User: The target is a YCII-related domain-containing protein from Trebonia.

Target sequence: MSKFMILYRAPVSSRDQLANATPEQLEAGAAAWQAWGTKVGYALADLGAPLAHTTHVGAGAAGADGVCGFSVIEAGSADEVDTILDGHPHLQMPGASIEVLEFIPMGDL

Starting nanobody, numbered sequentially rather than by an antibody scheme: DVQLVESGGGLVQPGGSLRLSCAASESIENIILLAWYRQGPGEQRELVAVILYDGFTSYADSVKGRFTISRDNAKNMVYLLMSNLRPEDTAVYYCNRARQRPWGQGTQVTVSS

Structure prediction before any mutation:
């Protein structure tokens, strides 16, 4: 079993998404995320949270632009990750994407 | 399963205030959305206010500026503070998590002119 960081990306920031959503849209979104969490079950290590970009420190290229949230899941294979993410509520938004990053335990380095 | 129990309704004059309470049987800390709904005589149930787990709130246009939803995770409580009440606010008020069945018994609010 490996852990994976799930980064949610979108062309519209989480702040703008929330500011423009009706209470009915928020209700429907919450229901969809709850259903996804139930589907994933024990494999869901952390449901996560919405994120907003605040600052970038350093001279290197920033990788966080467009990230609007995260989750953490556990899976034994890439095929299992694909199954877990199939039909994910975030992907209903036009232009949305999900980036998957595997945790590397320090003892394995 | 979380069970939600509404209370705090009553008879109030127009312009008055009431605070409704919703007690949860389990921790609400990780419940994504909690909401208040209402159903007037002969009407369909309508969404009144929502609160997300991070504290973000949103309101139906009919209650904006008059109603305030809040949550107290330590006490497993959701509240609806209603101010400047009007006869049109007369309804049974329900607390729920995104339209999940079954609904609670609700709490009656009557605004009498």
């Amino acid at each position: 079993m490996s852990k994976f960081m799930i980064l949610y990306r979108a062309p519209v920031s989480s702040r703008d998404q929330l500011a423009n959503a009706t209470p009915e849209q928020l209700e429907a979104g919450a229901a969809a995320w709850q259903a996804w969490g139930t589907k994933v079950g024990y494999a869901l290590a952390d449901l996560g949270a919405p994120l907003a970009h605040t600052t970038h420190v350093g001279a290197g290229a920033a990788g966080a632009d467009g990230v609007c949230g995260f989750s953490v899941i556990e899976a034994g294979s890439a095929d299992e990750v694909d199954t877990i993410l199939d039909g994910h509520p975030h992907l209903q938004m036009p232009g949305a994407s999900i980036e998957v990053l595997e945790f590397i335990p320090m003892g394995d380095l | 399963d979380v069970q939600l129990v509404e209370s705090g309704g009553g008879l109030v004059q127009p312009g008055g205030s009431l605070r409704l309470s919703c007690a949860a049987s389990e921790s609400i800390e990780n419940i994504i959305l909690l909401a208040w709904y209402r159903q007037g005589p002969g009407e369909q149930r309508e969404l009144v206010a929502v609160i997300l787990y991070d504290g973000f709130t949103s309101y139906a246009d009919s209650v904006k500026g008059r109603f305030t939803i809040s949550r107290d995770n330590a006490k497993n409580m959701v509240y609806l503070l209603m101010s400047n009440l009007r006869p049109e606010d007369t309804a049974v008020y329900y607390c729920n998590r995104a339209r999940q069945r079954p609904w609670g018994q609700g709490t009656q609010v009557t605004v009498s002119s």

All structures and binding outcomes here are computational predictions, not measurements.

What does L33F+F56V+R99N do to the binder? Its Leu33 touches target Leu26, Glu27 and Ala30, Phe56 touches target Leu18 and Leu26, and Arg99 forms a salt bridge with target Glu27.

Reply: It is predicted to diminish binding, so the starting design remains the reference. Phe33 keeps the same partners, but Val56 loses contact, Asn99 cannot form the salt bridge, and binder Ile32 lets go of target Ala30, Trp33 and Gln34. Reduced hydrophobic packing is a plausible cause.

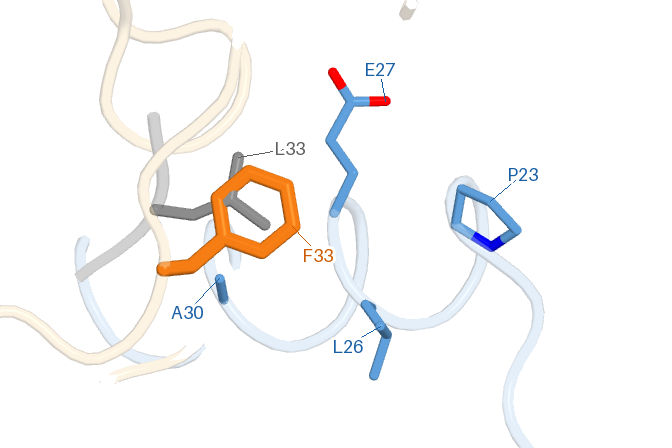
L33F beside target Leu26, Glu27 and Ala30, with the old side chain gray, the new one orange and target residues blue. Only one of the repeated predictions is pictured each time, with dashes for its possible hydrogen bonds; some don't hold up in repeat predictions, and the text doesn't count them.

User: What about S58K+R99K? Ser58, in CDR2, touches only target Pro23, and Arg99, in CDR3, pairs with target Glu27.

Reply: This is predicted to be neutral, and the reference stays. Lys58 hydrogen-bonds to the target backbone at Leu18, Ala19 and Ala21 and packs against Pro23 and Leu26. Lys99 touches target Glu27 without a salt bridge, so the two effects may cancel.

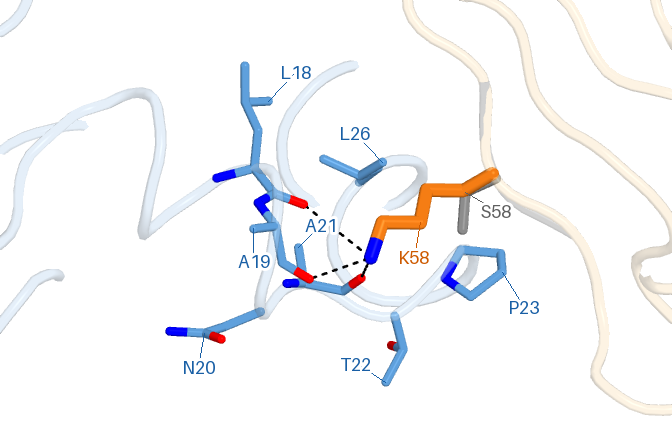
S58K with target Leu18, Ala19, Ala21, Pro23 and Leu26.

User: And N30G+S58K? Asn30, in CDR1, has no lasting contact, while Ser58 rests on target Pro23.

Reply: Affinity is expected to stay about the same, and neither substitution is kept. Gly30 makes no contact, and Lys58 bonds to the target backbone at Ala19 and Ala21. Those bonds bring no evident benefit even with Arg99 intact, which weakens the cancellation idea.

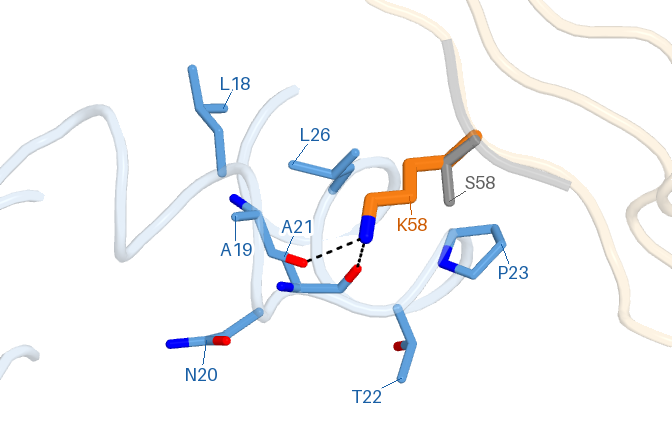
S58K near target Ala19, Ala21, Pro23 and Leu26.

User: How does Y53R+S58K+R101D fare? Tyr53 hydrogen-bonds to the backbone of target Gly48 and touches Pro50, Ser58 meets target Pro23, and Arg101 has no stable contact.

Reply: It is predicted to boost binding and becomes the reference. Arg53 keeps the Gly48 bond, Lys58 again reaches the target backbone at Ala19 and Ala21, and Asp101 stays off the interface. Since the earlier Lys58 variants are neutral, the other substitutions may contribute, but the contacts do not show how.

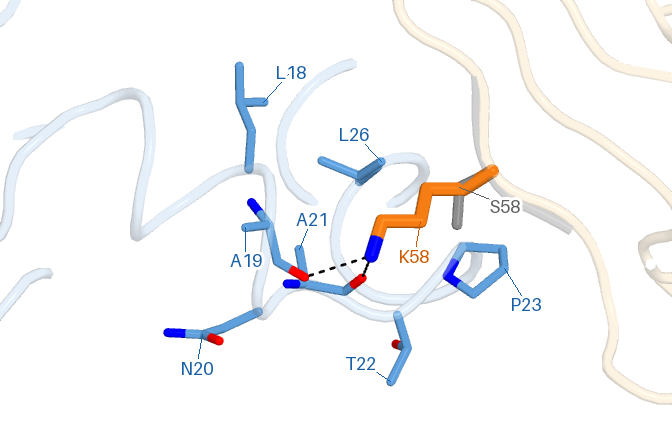
S58K alongside target Ala19, Ala21, Pro23 and Leu26.

User: From there, what about L33P+R53K+Y59F? Leu33 lies against target Leu26 and Ala30, Arg53 bonds to target Gly48, and Tyr59 grazes target Pro23.

Reply: The result is a large predicted loss, and the variant cannot be placed reliably on the target. Proline removes a backbone hydrogen-bond donor and may distort the end of CDR1, though the other substitutions could share the blame.

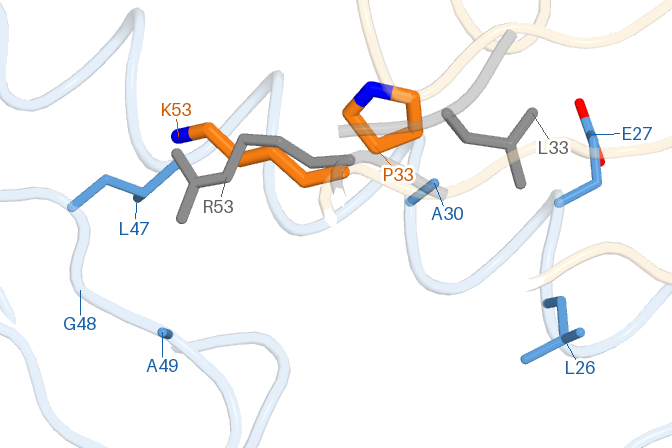
L33P and R53K with target Leu26, Ala30 and Gly48.

User: What happens with I32T+F56K? Ile32 nestles among target Ala30, Trp33, Gln34 and Leu47, and Phe56 covers target Leu18 and Leu26.

Reply: The pair is expected to reduce affinity. Thr32 holds none of those contacts, Lys56 keeps only Leu18, and binder Arg53 loses its bond to target Gly48. Both patches are largely hydrophobic and probably suit polar side chains poorly.

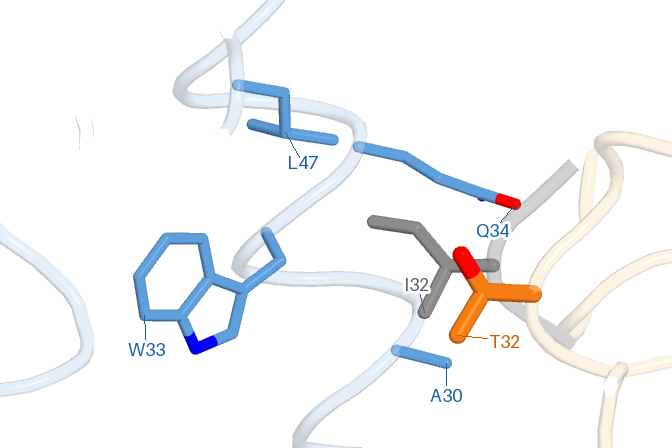
I32T beside target Ala30, Trp33, Gln34 and Leu47.

User: And L52F+K58N+Y59L? Leu52 and Tyr59 only brush target Leu18 and Pro23, respectively, while Lys58 bonds to the target backbone at Ala19 and Ala21.

Reply: This is predicted to be strongly deleterious. Phe52 gains packing on target Leu26 and Leu59 remains marginal. Asn58 still touches target Pro23 and Leu26 but loses the backbone bonds, probably because it is too short. That may explain only part of so large a drop.

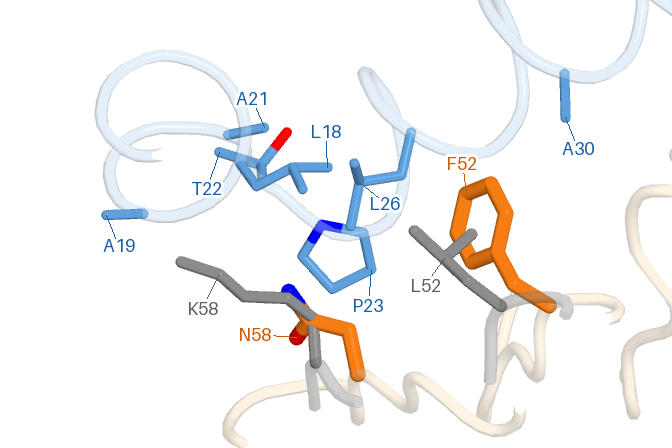
K58N and L52F with target Leu18, Ala19, Ala21, Pro23 and Leu26.

User: What about N30G+Q100L? Asn30 has no regular partner, and Gln100, in CDR3, just skims target Gln34.

Reply: This variant is expected to enhance affinity and takes over as the reference. Leu100 packs against target Ala31 and Gln34, while Gly30 only grazes Gln34. Binder Ile32 gains a backbone hydrogen bond to target Gln34, and Lys58 adds one to the backbone of target Leu18. Leucine covering more of the helix is the likelier explanation, although glycine may help CDR1 settle.

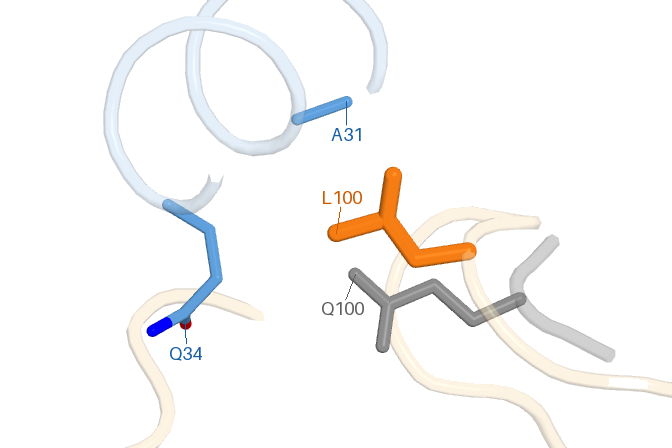
Q100L next to target Ala31 and Gln34.

User: How about I32T+L33F+Y59H? Ile32 contacts target Ala30, Trp33, Gln34 and Leu47, Leu33 spans target Leu26, Glu27 and Ala30, and Tyr59 brushes target Pro23.

Reply: Binding is predicted to diminish. Phe33 and His59 keep their predecessors' contacts, but Thr32 again disengages, and binder Phe56 loses target Leu26. With both Thr32 variants faring poorly, isoleucine's larger nonpolar surface seems to matter.

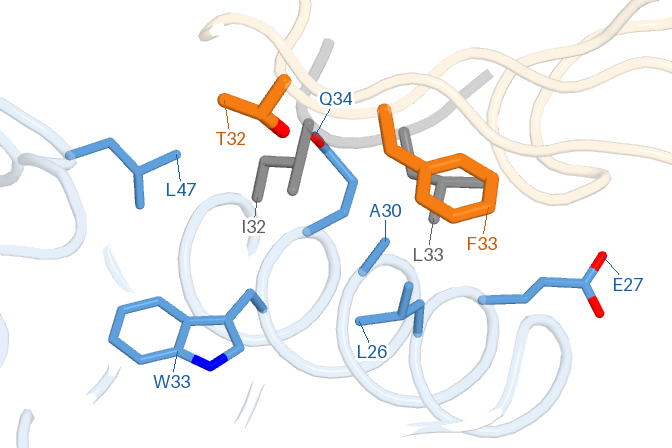
L33F and I32T with target Leu26, Glu27, Ala30, Trp33, Gln34 and Leu47.

User: What does L52I+Y59R do? Leu52 makes slight contact with target Leu18, as Tyr59 does with target Pro23.

Reply: It gives a predicted loss. Ile52 packs more fully on Leu18, Arg59 stays peripheral, and binder Arg97 loses contact with target Gln34. These small shifts offer no clear explanation.

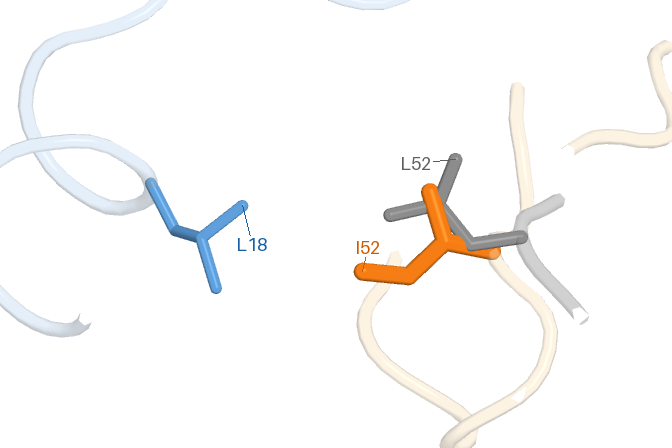
L52I beside target Leu18.

User: And V50I+A98Y? Val50, in CDR2, lightly touches target Pro23 and Leu26, and Ala98, in CDR3, sits against target Ala31.

Reply: Affinity is expected to fall sharply, and no dependable binding arrangement emerges. Tyrosine may be too bulky for a spot where alanine already meets the helix, though Ile50 could also add crowding.

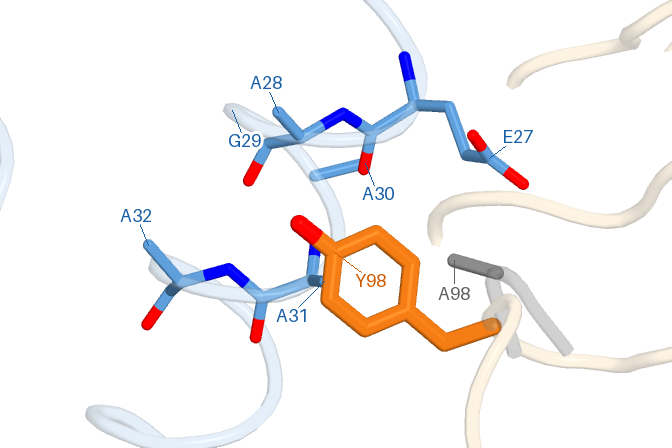
A98Y laid onto the reference pose, beside target residues Glu27 to Ala32.

User: What about I31L+L33N in CDR1? Ile31 grazes target Gln34, and Leu33 packs against target Leu26, Glu27 and Ala30.

Reply: These are predicted to be deleterious together. Leu31 stays marginal, Asn33 retains only Ala30, and binder Leu100 loses target Ala31 and Gln34. A polar amide is probably a poor substitute for leucine on this helix face.

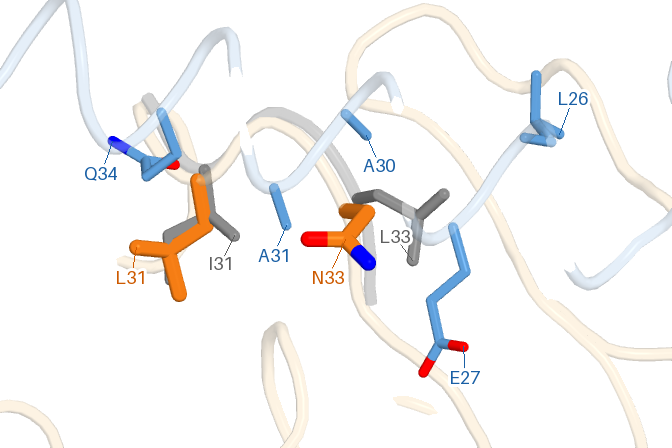
L33N and I31L with target Leu26, Glu27, Ala30, Ala31 and Gln34.

User: How does F56W+Y59Q+L100S compare? Phe56 touches target Leu18 and Leu26, Tyr59 skims target Pro23, and Leu100 covers target Ala31 and Gln34.

Reply: It is expected to reduce affinity. Trp56 keeps only Leu18, Gln59 remains peripheral, and Ser100 loses contact. The backbone bond from binder Ile32 to target Gln34 also disappears. Serine seems too small to cover the helix, and tryptophan's extra size adds no partner.

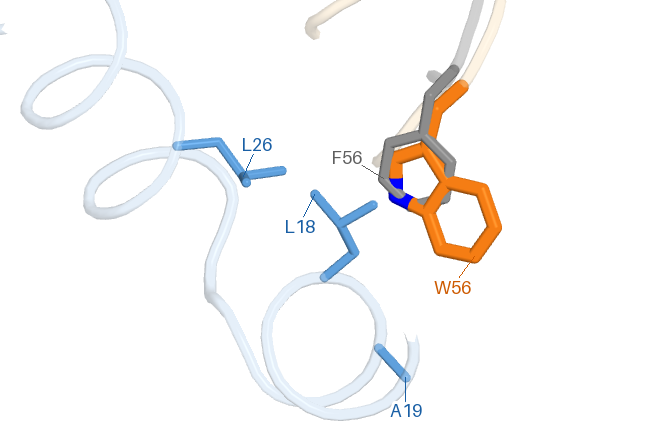
F56W with target Leu18, Ala19 and Leu26.

User: And F56Y+A98R? Phe56 lies on target Leu18 and Leu26, and Ala98 on target Ala31.

Reply: A large loss is predicted, with no trustworthy model of the complex. This is the second severe drop involving a big side chain at binder position 98, which suggests little room there, although neither variant isolates it.

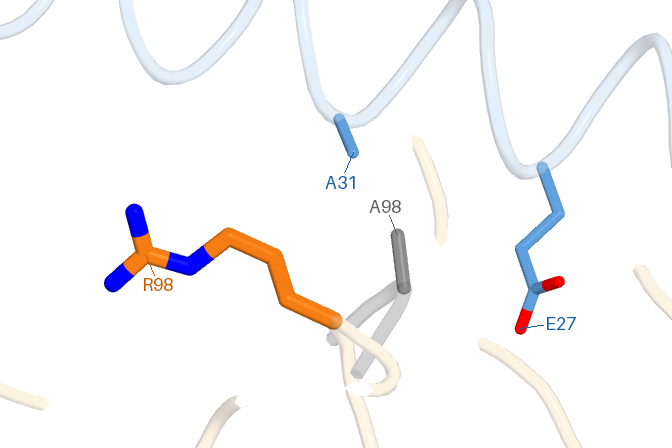
A98R laid onto the reference pose, near target Glu27 and Ala31.

User: What happens with D54G+R99K? Asp54, in CDR2, has no persistent contact, and Arg99 forms its salt bridge with target Glu27.

Reply: The pair is predicted to be beneficial and becomes the reference. Gly54 makes no contact, and Lys99 packs on Glu27 without the salt bridge, so the contacts do not explain the gain. Glycine might ease the CDR2 turn, and the salt bridge appears dispensable.

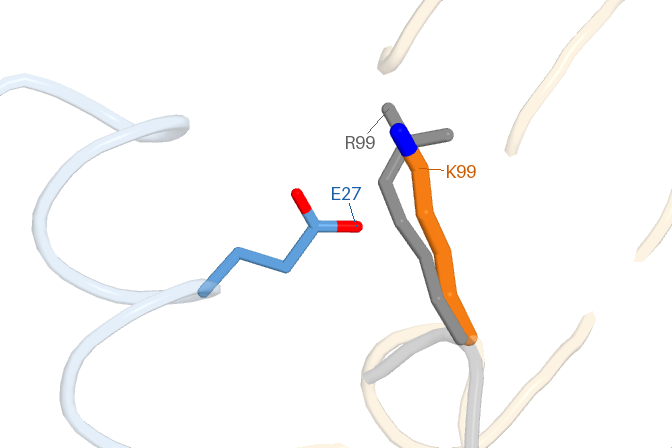
R99K beside target Glu27.

User: What about F56Y+L100I? Phe56 packs against target Leu18 and Leu26, and Leu100 against target Ala31 and Gln34.

Reply: This is predicted to diminish binding. Tyr56 keeps both partners and adds a hydrogen bond to the Leu18 backbone, whereas Ile100 loses contact. Isoleucine branches closer to the backbone than leucine, so shape may matter here as well as hydrophobicity. A cost from Tyr56 cannot be excluded.

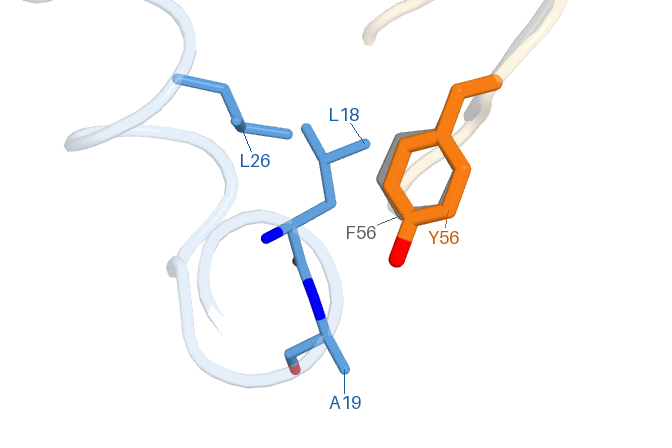
F56Y with target Leu18, Ala19 and Leu26.

User: And G54N+F56I+K99G? Gly54 has no steady partner, Phe56 spans target Leu18 and Leu26, and Lys99 lies along target Glu27.

Reply: Affinity is expected to drop steeply. Asn54 only brushes target Leu18 and Pro50, Ile56 loses Leu26, and Gly99 scarcely reaches Glu27. Binder Leu33 also loses target Glu27, and Ile32 its backbone bond to target Gln34. Thinner packing at several points probably adds up.

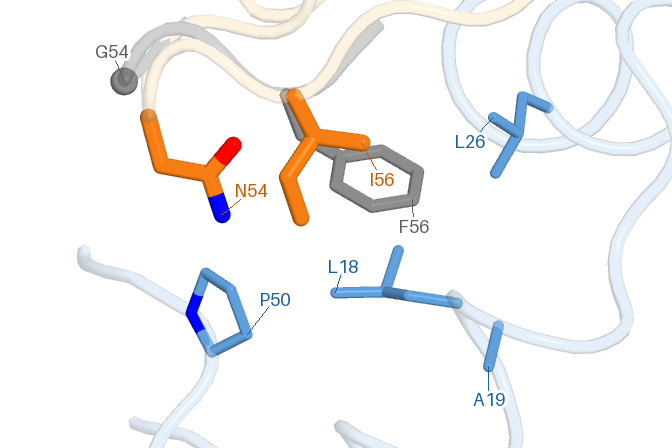
F56I and G54N with target Leu18, Ala19, Leu26 and Pro50.

User: What does R53Y+K58S+K99R do? Arg53 touches target Leu47 and bonds to Gly48, Lys58 bonds to the target backbone at Leu18, Ala19 and Ala21, and Lys99 touches target Glu27.

Reply: Restoring these starting residues brings a predicted loss. Tyr53 keeps the Gly48 bond but not Leu47, and Ser58 touches only target Pro23. Arg99 regains its salt bridge, which apparently cannot make up for the lost CDR2 contacts.

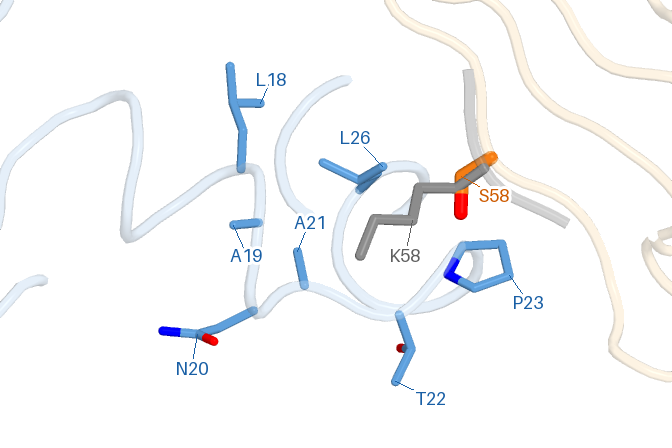
K58S with target Leu18, Ala19, Ala21, Pro23 and Leu26.

User: How about L33I+R53K+F56L? Leu33 contacts target Leu26, Glu27 and Ala30, Arg53 holds target Leu47 and Gly48, and Phe56 meets target Leu18 and Leu26.

Reply: Conservative as they are, these substitutions are predicted to be deleterious. Leu56 keeps both partners, but Ile33 loses Leu26 and Lys53 disengages. Leucine's shape and arginine's longer reach may both count.

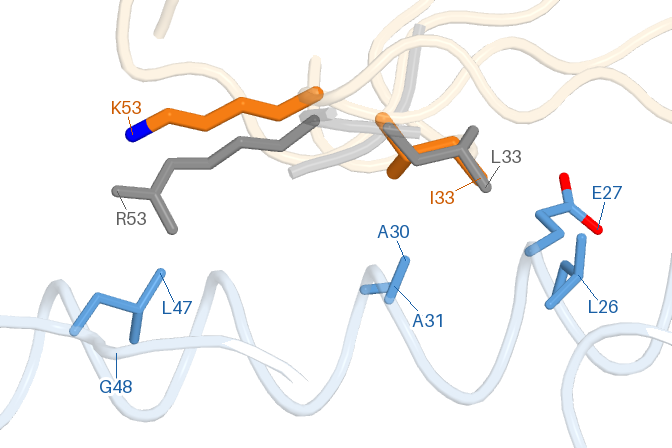
L33I and R53K with target Leu26, Glu27, Ala30, Leu47 and Gly48.

User: Which design is best overall, and what does this target want?

Reply: The best carries N30G+Y53R+D54G+S58K+R99K+Q100L+R101D. It has a confidently modelled interface and a large predicted gain over the start.

Its sequence: DVQLVESGGGLVQPGGSLRLSCAASESIEGIILLAWYRQGPGEQRELVAVILRGGFTKYADSVKGRFTISRDNAKNMVYLLMSNLRPEDTAVYYCNRAKLDPWGQGTQVTVSS

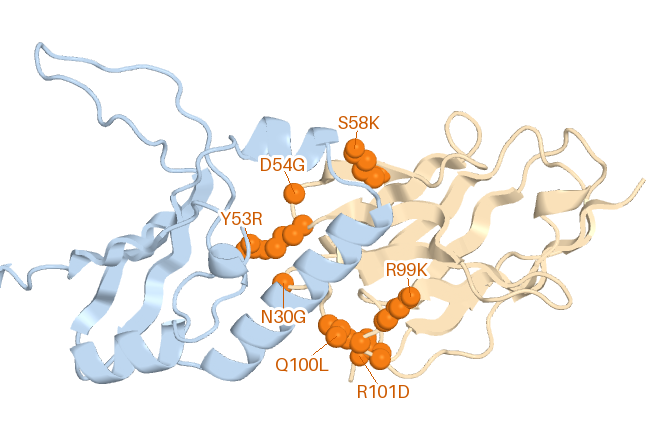
The whole final complex, with the target pale blue, the binder pale orange and side chains that differ from the start as orange spheres.

The predictions favor well-fitted hydrophobic side chains along the target's helical surface. Binder Ile32 meets target Ala30, Trp33, Gln34 and Leu47, and binder Leu33 spans target Leu26, Glu27 and Ala30. Binder Phe56 covers target Leu18 and Leu26, while binder Leu100 and the small Ala98 rest on target Ala31.

Around this core, they favor long hydrogen-bond donors that reach the target backbone: binder Arg53 to Gly48, and binder Lys58 to Leu18, Ala19 and Ala21. Target Glu27 takes a hydrogen bond from framework Tyr37 and packing from binder Lys99, with no apparent need for a salt bridge. Framework Leu47 covers target Pro23, Glu24 and Glu27, though neither framework residue is varied.

The predictions disfavor polar replacements at binder positions 32, 33, 56 and 100, proline at 33, bulk at 98, and shorter side chains at 58. Even swapping leucine for isoleucine can cost contacts. Because every variant combines substitutions, these preferences for individual positions remain inferences.